Reading a minibinder's interface with a YigZ family protein

The starting design is a minibinder of 68 residues in three helices, modelled against a YigZ family protein from Peptoniphilaceae, possibly a single domain of it. The structures and outcomes here are all computed predictions, untested by experiment.

Target: MMYYSMLGESTGEFIEKKSRFIGFIKRVETEEEALEFIDEKKSKYYDATHNTYAYIIGEKKNIQRYSDDGEPSGTAGVPMLEVLKKEDMTNVVTVVTRYFGGVLLGAGGLVRAYTKGVVEAINGGTKVLIKSMNRTKFTYDYTAHGAITNYLITNGYKVIEENYTDMVSVTIDVDPEDKKIFDDMNDMTSGSVEIKSLGEVILPTVDGKILYEV

Starting design: MDDFERELADAIARFLAFAPGSDERFRRLAGDFRAEIDGMDDPDERREDEEFIEAVVRFYEEYVRERR

Computed backbone of the complex, before any changes:
């Protein structure tokens, strides 16, 4: 499993021809969560002229919905959805709230404003790659512990858990496409390392690095 | 016109061609674009908008032809 979305919720805003546009974007996992976010913004910004939205749900991006919320048809929701597609995102919802300022933008101006609203919301936060990682336990003799500890620090692995019994064990999250760590662990233990998968964990990444937030 | 603007024009045209009331939606959107262009002072910005509406019209006409 691997998809682009956001690190939680973010926002950005701008003014165009006296209209105030406030963009919001949030990672969600279900259509129900997307609708809850939309309802939240419609309730908070009940006095806005428009609260438009777009969302994409599913690993195959099979659920795609939008609304112009009273803007001319095709000028808000479709442009907003296209930004999400350009960013290769799914499991994401965006809302752009508009307070009309008394100066009309026309259809082209609206298309540009609504795409900018989504872009500003994205730029207000952190776009992430959500990946499945294999949580993996390595068990080895104490004689290898110094080398393995240095290896894990040098290569930026976070130790999730470690135990000291008759042997040492460490638990880390491994990218399923990364074969090198297994070869290196075998080399450092002269082939004696025991390796056990503890299952899948779904984690946000930026530039190939897992973001562990508490 | 860059690739994303072309994709926007295509997406808008597809929506206009296949949504209920397609001919009326197209005329309204085209009219709004023309009104915007008429109100623009910057010639480069005006040219860019003219290119965008031309792309929307071209894609729309292709989709209408395909419906037959």
């Amino acid at each position: 499993m691997m998809y682009y979305s956001m690190l939680g919720e973010s926002t950005g805003e701008f003014i165009e021809k006296k209209s105030r546009f406030i963009g919001f974007i949030k990672r969600v996992e279900t259509e129900e969560e997307a609708l809850e976010f939309i309802d939240e913004k419609k309730s908070k910004y009940y006095d806005a002229t428009h609260n438009t939205y777009a969302y994409i749900i599913g690993e195959k991006k099979n659920i795609q919905r939008y609304s112009d919320d009273g803007e001319p048809s095709g000028t808000a929701g479709v442009p907003m959805l296209e930004v999400l597609k350009k960013e290769d995102m799914t499991n994401v919802v965006t809302v752009v709230t508009r307070y009309f300022g008394g100066v009309l933008l026309g259809a082209g101006g609206l298309v540009r404003a609504y795409t900018k609203g989504v872009v500003e919301a994205i730029n207000g936060g952190t776009k992430v790659l959500i990946k499945s990682m294999n949580r993996t336990k390595f068990t080895y003799d104490y004689t290898a512990h110094g080398a393995i500890t240095n290896y894990l620090i040098t290569n930026g692995y976070k130790v999730i858990e470690e135990n000291y019994t008759d042997m040492v064990s460490v638990t880390i999250d491994v990218d399923p496409e990364d074969k090198k760590i297994f070869d290196d662990m075998n080399d450092m233990t002269s082939g004696s390392v025991e390796i056990k998968s503890l299952g899948e964990v779904i984690l946000p990444t930026v530039d190939g690095k897992i973001l562990y937030e508490v | 016109m860059d690739d994303f603007e072309r994709e926007l024009a295509d997406a808008i045209a597809r929506f206009l061609a296949f949504a209920p009331g397609s001919d009326e939606r197209f005329r309204r959107l085209a009219g709004d674009f023309r009104a915007e262009i008429d109100g623009m002072d910057d010639p480069d910005e005006r040219r860019e908008d003219e290119e965008f509406i031309e792309a929307v019209v071209r894609f729309y006409e292709e989709y209408v032809r395909e419906r037959r």

The binder's first helix lays F4, L8, A11, I12 and F15 across the target's helices and nearby Y66 and S73. Its second helix meets the target around G106 to G109, and its third reaches target R112 through D49. Each candidate is built on the best design so far, the incumbent, and compared with it.

Binder A11 rests against target E82. Does A11->E help or hurt? It is predicted to hurt. The candidate cannot be placed reliably on the target, plausibly because a longer, negative side chain crowds and repels E82.

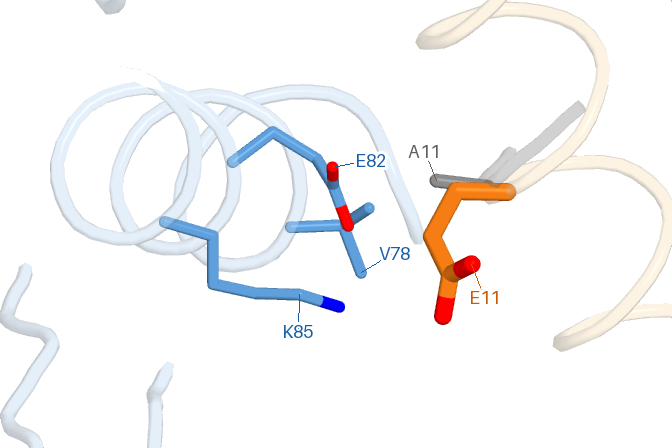
A11->E beside target V78, E82 and K85, with the old side chain gray, the new one orange and target residues blue. The close-ups each come from a single predicted structure, whose polar contacts are dashed; some don't hold up in repeat predictions, and the text doesn't count them.

Binder L8 lies against target P79, E82, V111 and T115. Should we prioritize L8->F? There is no particular reason to, as predicted binding is about unchanged. Phenylalanine touches the same residues, so this patch seems to accept a larger hydrophobic group without rewarding it.

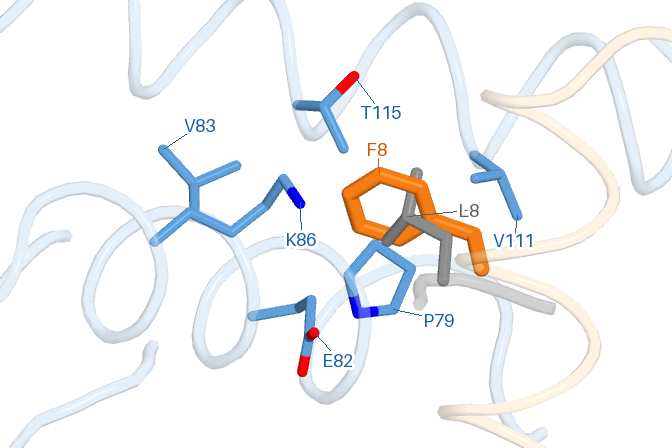
L8->F among target P79, E82, V111 and T115.

Binder E36 touches target G106, hydrogen-bonds to the backbone of G108 and G109, and forms a salt bridge with R112. Does E36->T improve on the incumbent? No, predicted binding is on a par. Threonine keeps only the G106 contact, suggesting those polar bonds bring little net gain.

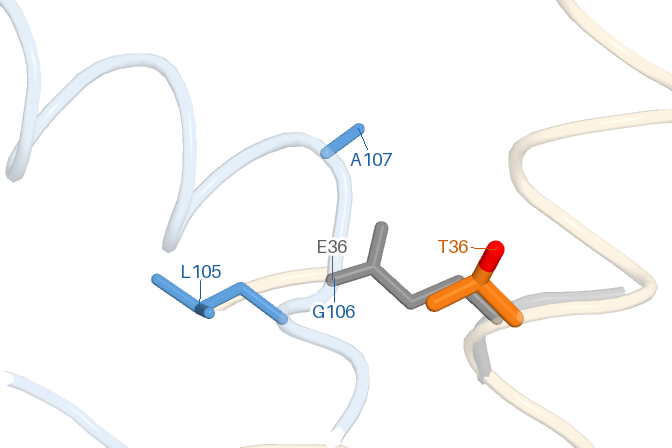
E36->T near target L105, G106 and A107, with the old binder laid onto the new pose.

Binder F15 sits against target Y66, S73, G74 and V78. Would F15->H strengthen the grip? Yes, greatly, in the model. Histidine still touches Y66 and V78 and adds hydrogen bonds to Y66 and S73. Its ring nitrogens probably satisfy hydroxyl groups that phenylalanine could only cover. This candidate becomes the incumbent.

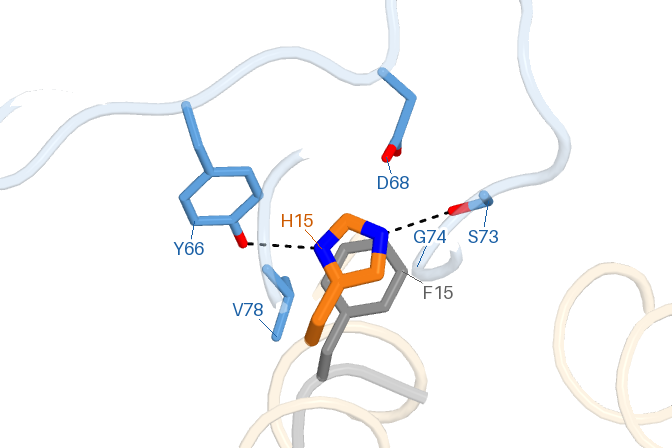
F15->H among target Y66, S73, G74 and V78.

Binder L8 touches target P79, E82 and V111, H15 bonds to Y66 and S73, and L16 grazes S73. How would binding shift with L8->N, H15->W and L16->T together? It would likely weaken sharply. No dependable pose emerges. Lost hydrophobic contact or an oversized ring could be responsible, but we cannot separate the replacements.

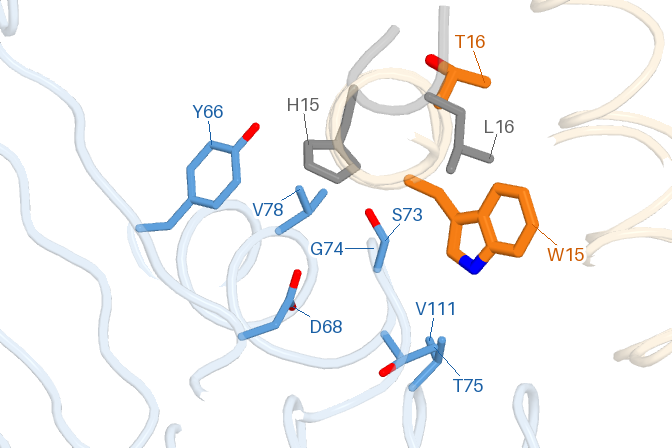
H15->W and L16->T near target Y66, S73 and G74, with the candidate laid onto the earlier design's pose.

Binder L29 only brushes target S73, T75 and A107. Should we expect L29->I to boost binding? No, expect a decline. Isoleucine brushes just S73, and binder R25 loses its hydrogen bond to that residue. Branching close to the backbone may leave it less able to reach the target.

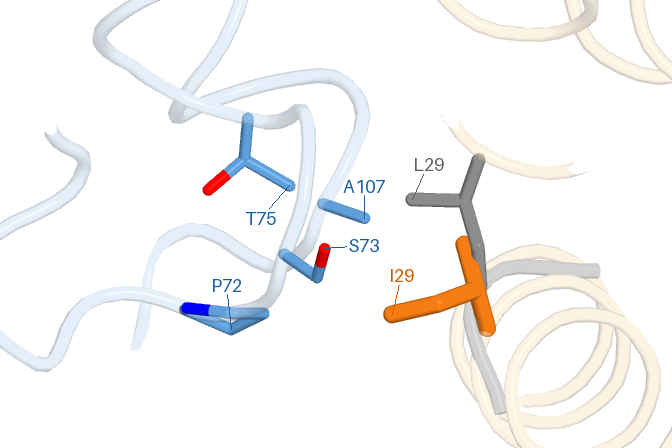
L29->I near target S73, T75 and A107.

Return to binder A11, against target E82. Does A11->V help or hurt? It is predicted to hurt badly. Valine still touches E82, but the binder shifts, with F4 leaving target E82 and V83 and L8 leaving P79. Since neutral valine and charged glutamate both do worse, space here is probably tight.

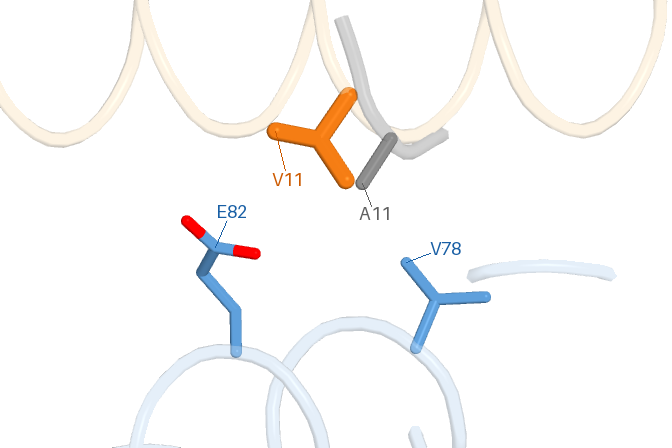
A11->V beside target V78 and E82.

Binder I12 contacts target V111. Should we prioritize I12->T? No, predicted binding falls steeply. Threonine loses V111 and merely skims G74 and V78. A smaller, polar side chain presumably covers this hydrophobic spot poorly.

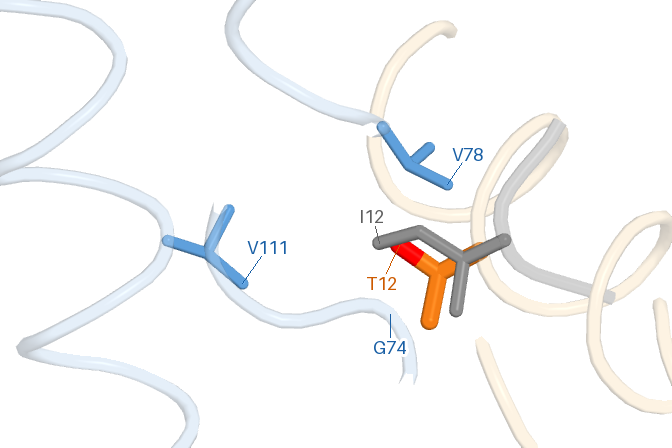
I12->T near target G74, V78 and V111.

Binder F4 lies on target E82, V83 and K86, L8 on P79, E82 and V111, and E36 bonds to the G108 and G109 backbone and R112. Do F4->L, L8->Q and E36->R together improve on the incumbent? No, predicted binding declines severely. The binder moves, L4 makes only faint contact, and H15 loses target Y66. New hydrogen bonds, from Q8 to target T115 and R36 to the L105 backbone, apparently do not compensate, and R36 lies near the target's similarly charged R98. No single replacement can be blamed.

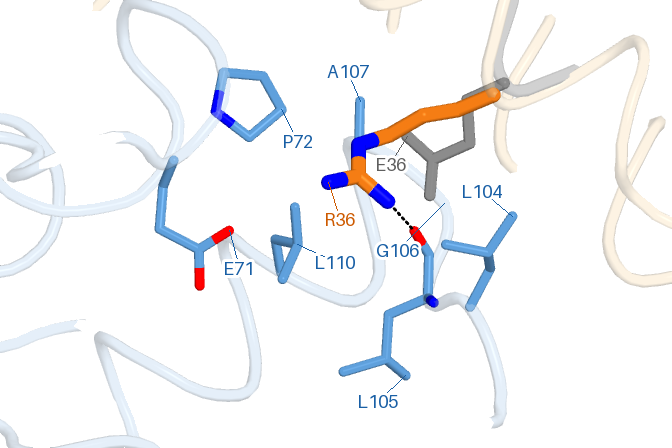
E36->R near target P72, L105 and G106, with the old binder laid onto the new pose.

Binder H15 hydrogen-bonds to target Y66 and S73. Would H15->Y strengthen the grip? No, the modelled grip is much weaker. Tyrosine touches Y66 and V78 but makes neither bond. Together with the phenylalanine result, this suggests that the site needs polar atoms where histidine's compact ring puts them.

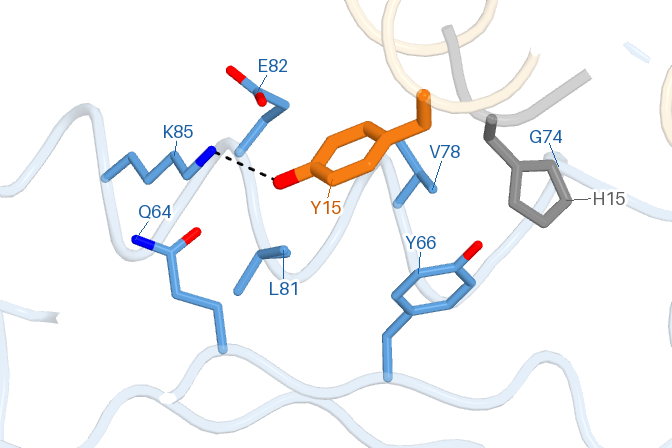
H15->Y among target Y66, G74 and V78.

Binder F4 covers target E82, V83 and K86, L16 grazes S73, and E36 bonds to the G108 and G109 backbone and R112. How would binding shift with F4->M, L16->F and E36->A? It would likely weaken. M4 finds no lasting contact, F16 meets target G74, and A36 keeps only G106. The pose moves and H15 loses its bond to target S73, which may matter, though the cause cannot be assigned to one replacement.

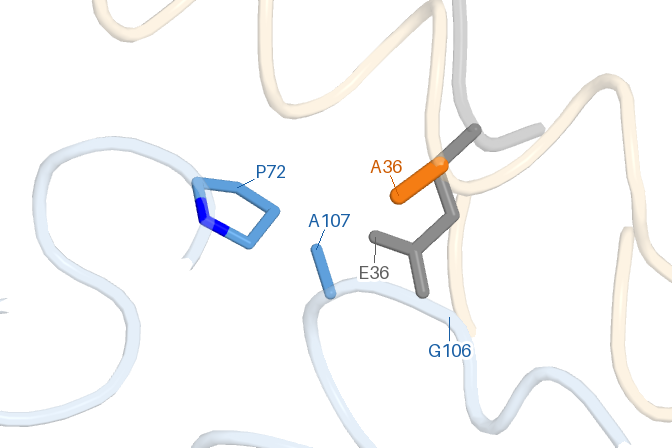
E36->A near target P72, G106 and A107, with the old binder laid onto the new pose.

Binder L29 still only brushes target S73, T75 and A107. Should we expect L29->F to boost binding? Yes, a large boost is predicted. Phenylalanine settles against T75, A107 and V111, apparently filling space that leucine and isoleucine leave open. This becomes the incumbent, carrying H15 and F29.

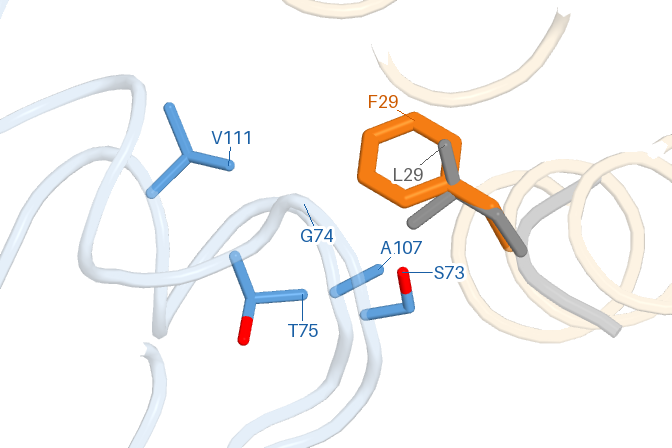
L29->F among target T75, A107 and V111.

Binder E7 sits near target E82, another negative charge. Does E7->H help or hurt? Neither, by prediction. Histidine removes the charge pairing but hardly meets E82, so the repulsion was probably minor.

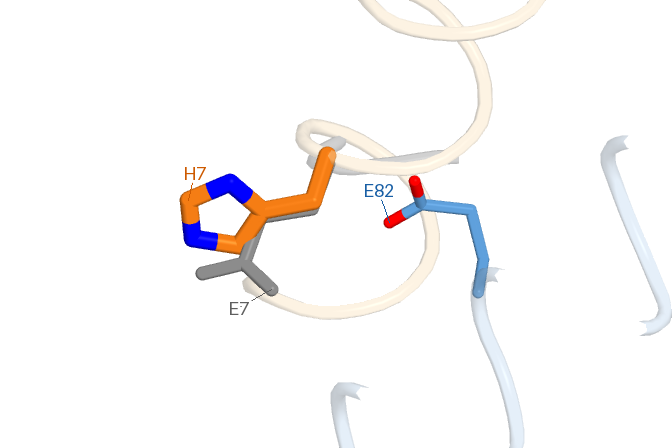
E7->H beside target E82.

Binder R25 hydrogen-bonds to target S73, D32 skims A107, and D49 pairs with R112. Should we prioritize R25->K, D32->S and D49->E together? Yes, predicted binding rises. K25 touches S73 without the bond, S32 hydrogen-bonds to the A107 backbone, and E49 keeps the salt bridge. Binder E36 also loses its bridge to target R112 and gains a bond to the G106 backbone. A closer fit to that backbone may explain the gain, but no replacement is tested alone. All three enter the incumbent.

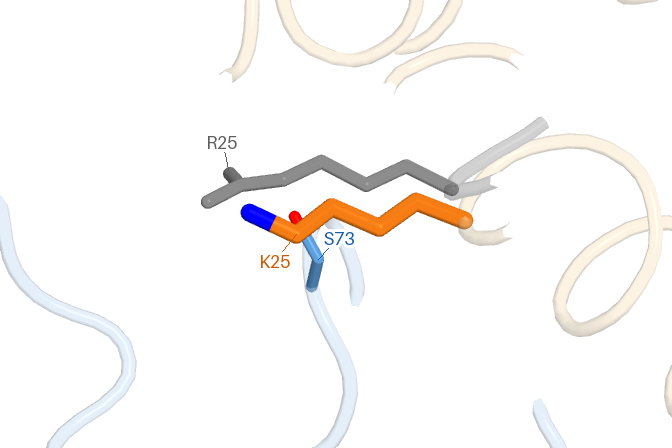
R25->K beside target S73.

Binder E36 now hydrogen-bonds along the target backbone from G106 to G109. Does E36->W improve on the incumbent? No, predicted binding is comparable. Tryptophan gives up those bonds and lies against G108, G109 and R112. As with threonine, the bonds appear dispensable.

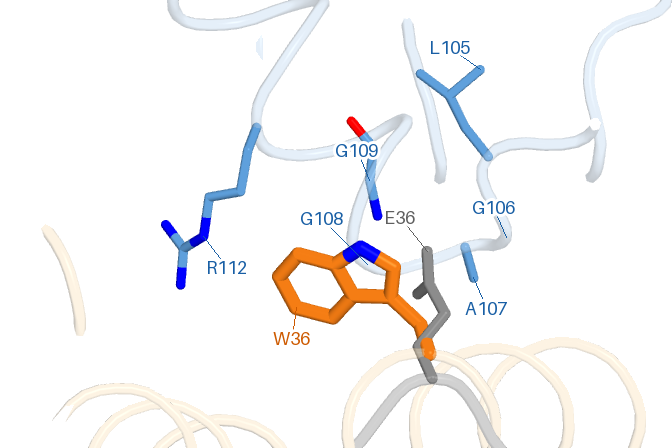
E36->W near target G108, G109 and R112.

Binder K25 rests on target S73. Would K25->H strengthen the grip? No, modelled binding stays roughly where it was. Histidine makes the same contact, which seems not to depend on lysine's charge.

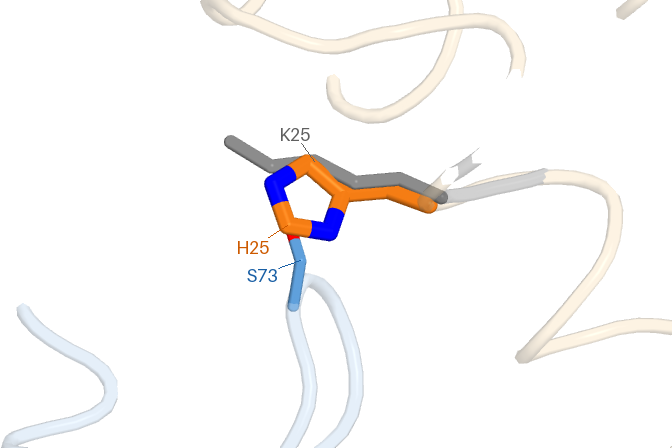
K25->H beside target S73.

Consider binder E36 again, bonded to the target backbone from G106 to G109. How would binding shift with E36->D? It would probably not shift. The shorter acid still bonds to G106, G108 and G109, consistent with a tolerant position.

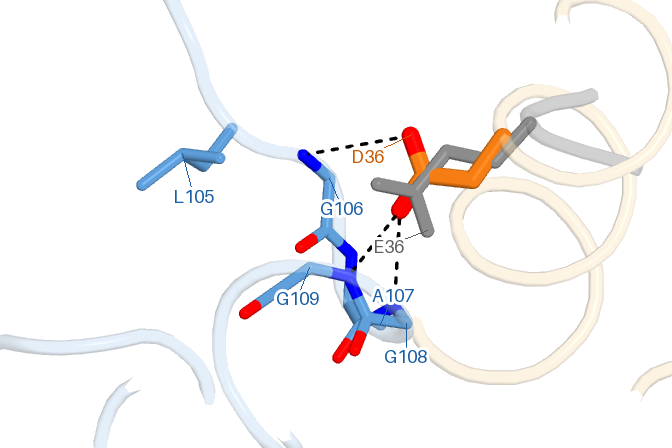
E36->D near target G106, G108 and G109.

In the incumbent, binder E5 forms a salt bridge with target R112. Should we expect E5->D to boost binding? No, expect no real change. Aspartate keeps the bridge, so either length of acid seems to serve.

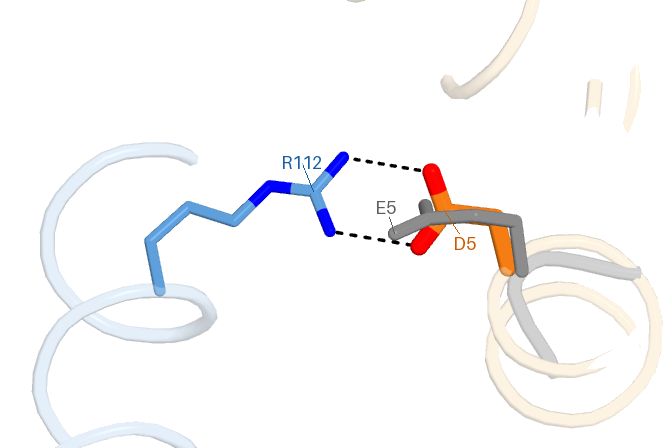
E5->D beside target R112.

The best design overall carries F15->H, L29->F, R25->K, D32->S and D49->E. It is predicted to bind far better than the starting design, with a confidently modelled interface.

Final design: MDDFERELADAIARHLAFAPGSDEKFRRFAGSFRAEIDGMDDPDERREEEEFIEAVVRFYEEYVRERR

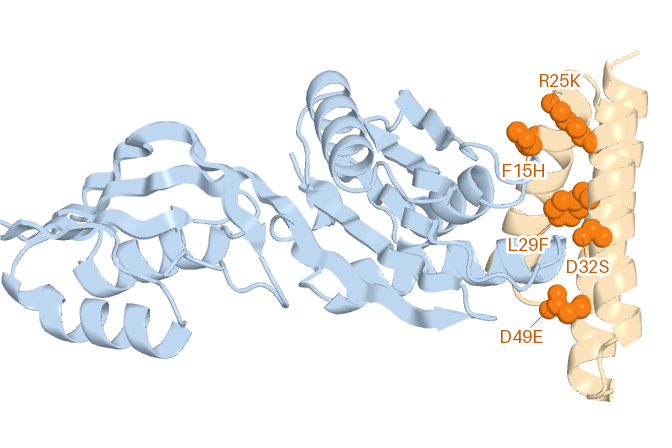
The final complex, with the target pale blue, the binder pale orange and side chains that differ from the start as orange spheres.

So what does this target want from a binder? Above all, the predictions favor histidine at binder position 15, bonding to target Y66 and S73, and phenylalanine at 29, filling the space by target T75, A107 and V111. They favor a small alanine at 11 against target E82 and hydrophobic isoleucine at 12 against V111. Position 8 accepts leucine or phenylalanine, and keeping F4 looks prudent, although it is replaced only in combinations. K25, S32 and E49 are favored as a set. Acids at 5 and 49 pair with target R112, while positions 7, 25 and 36 tolerate the single replacements tried.

The predictions argue against added bulk at binder position 11, threonine at 12, phenylalanine or tyrosine at 15, and isoleucine at 29. Polar side chains at 8 are suspect too, though that evidence comes only from combined replacements.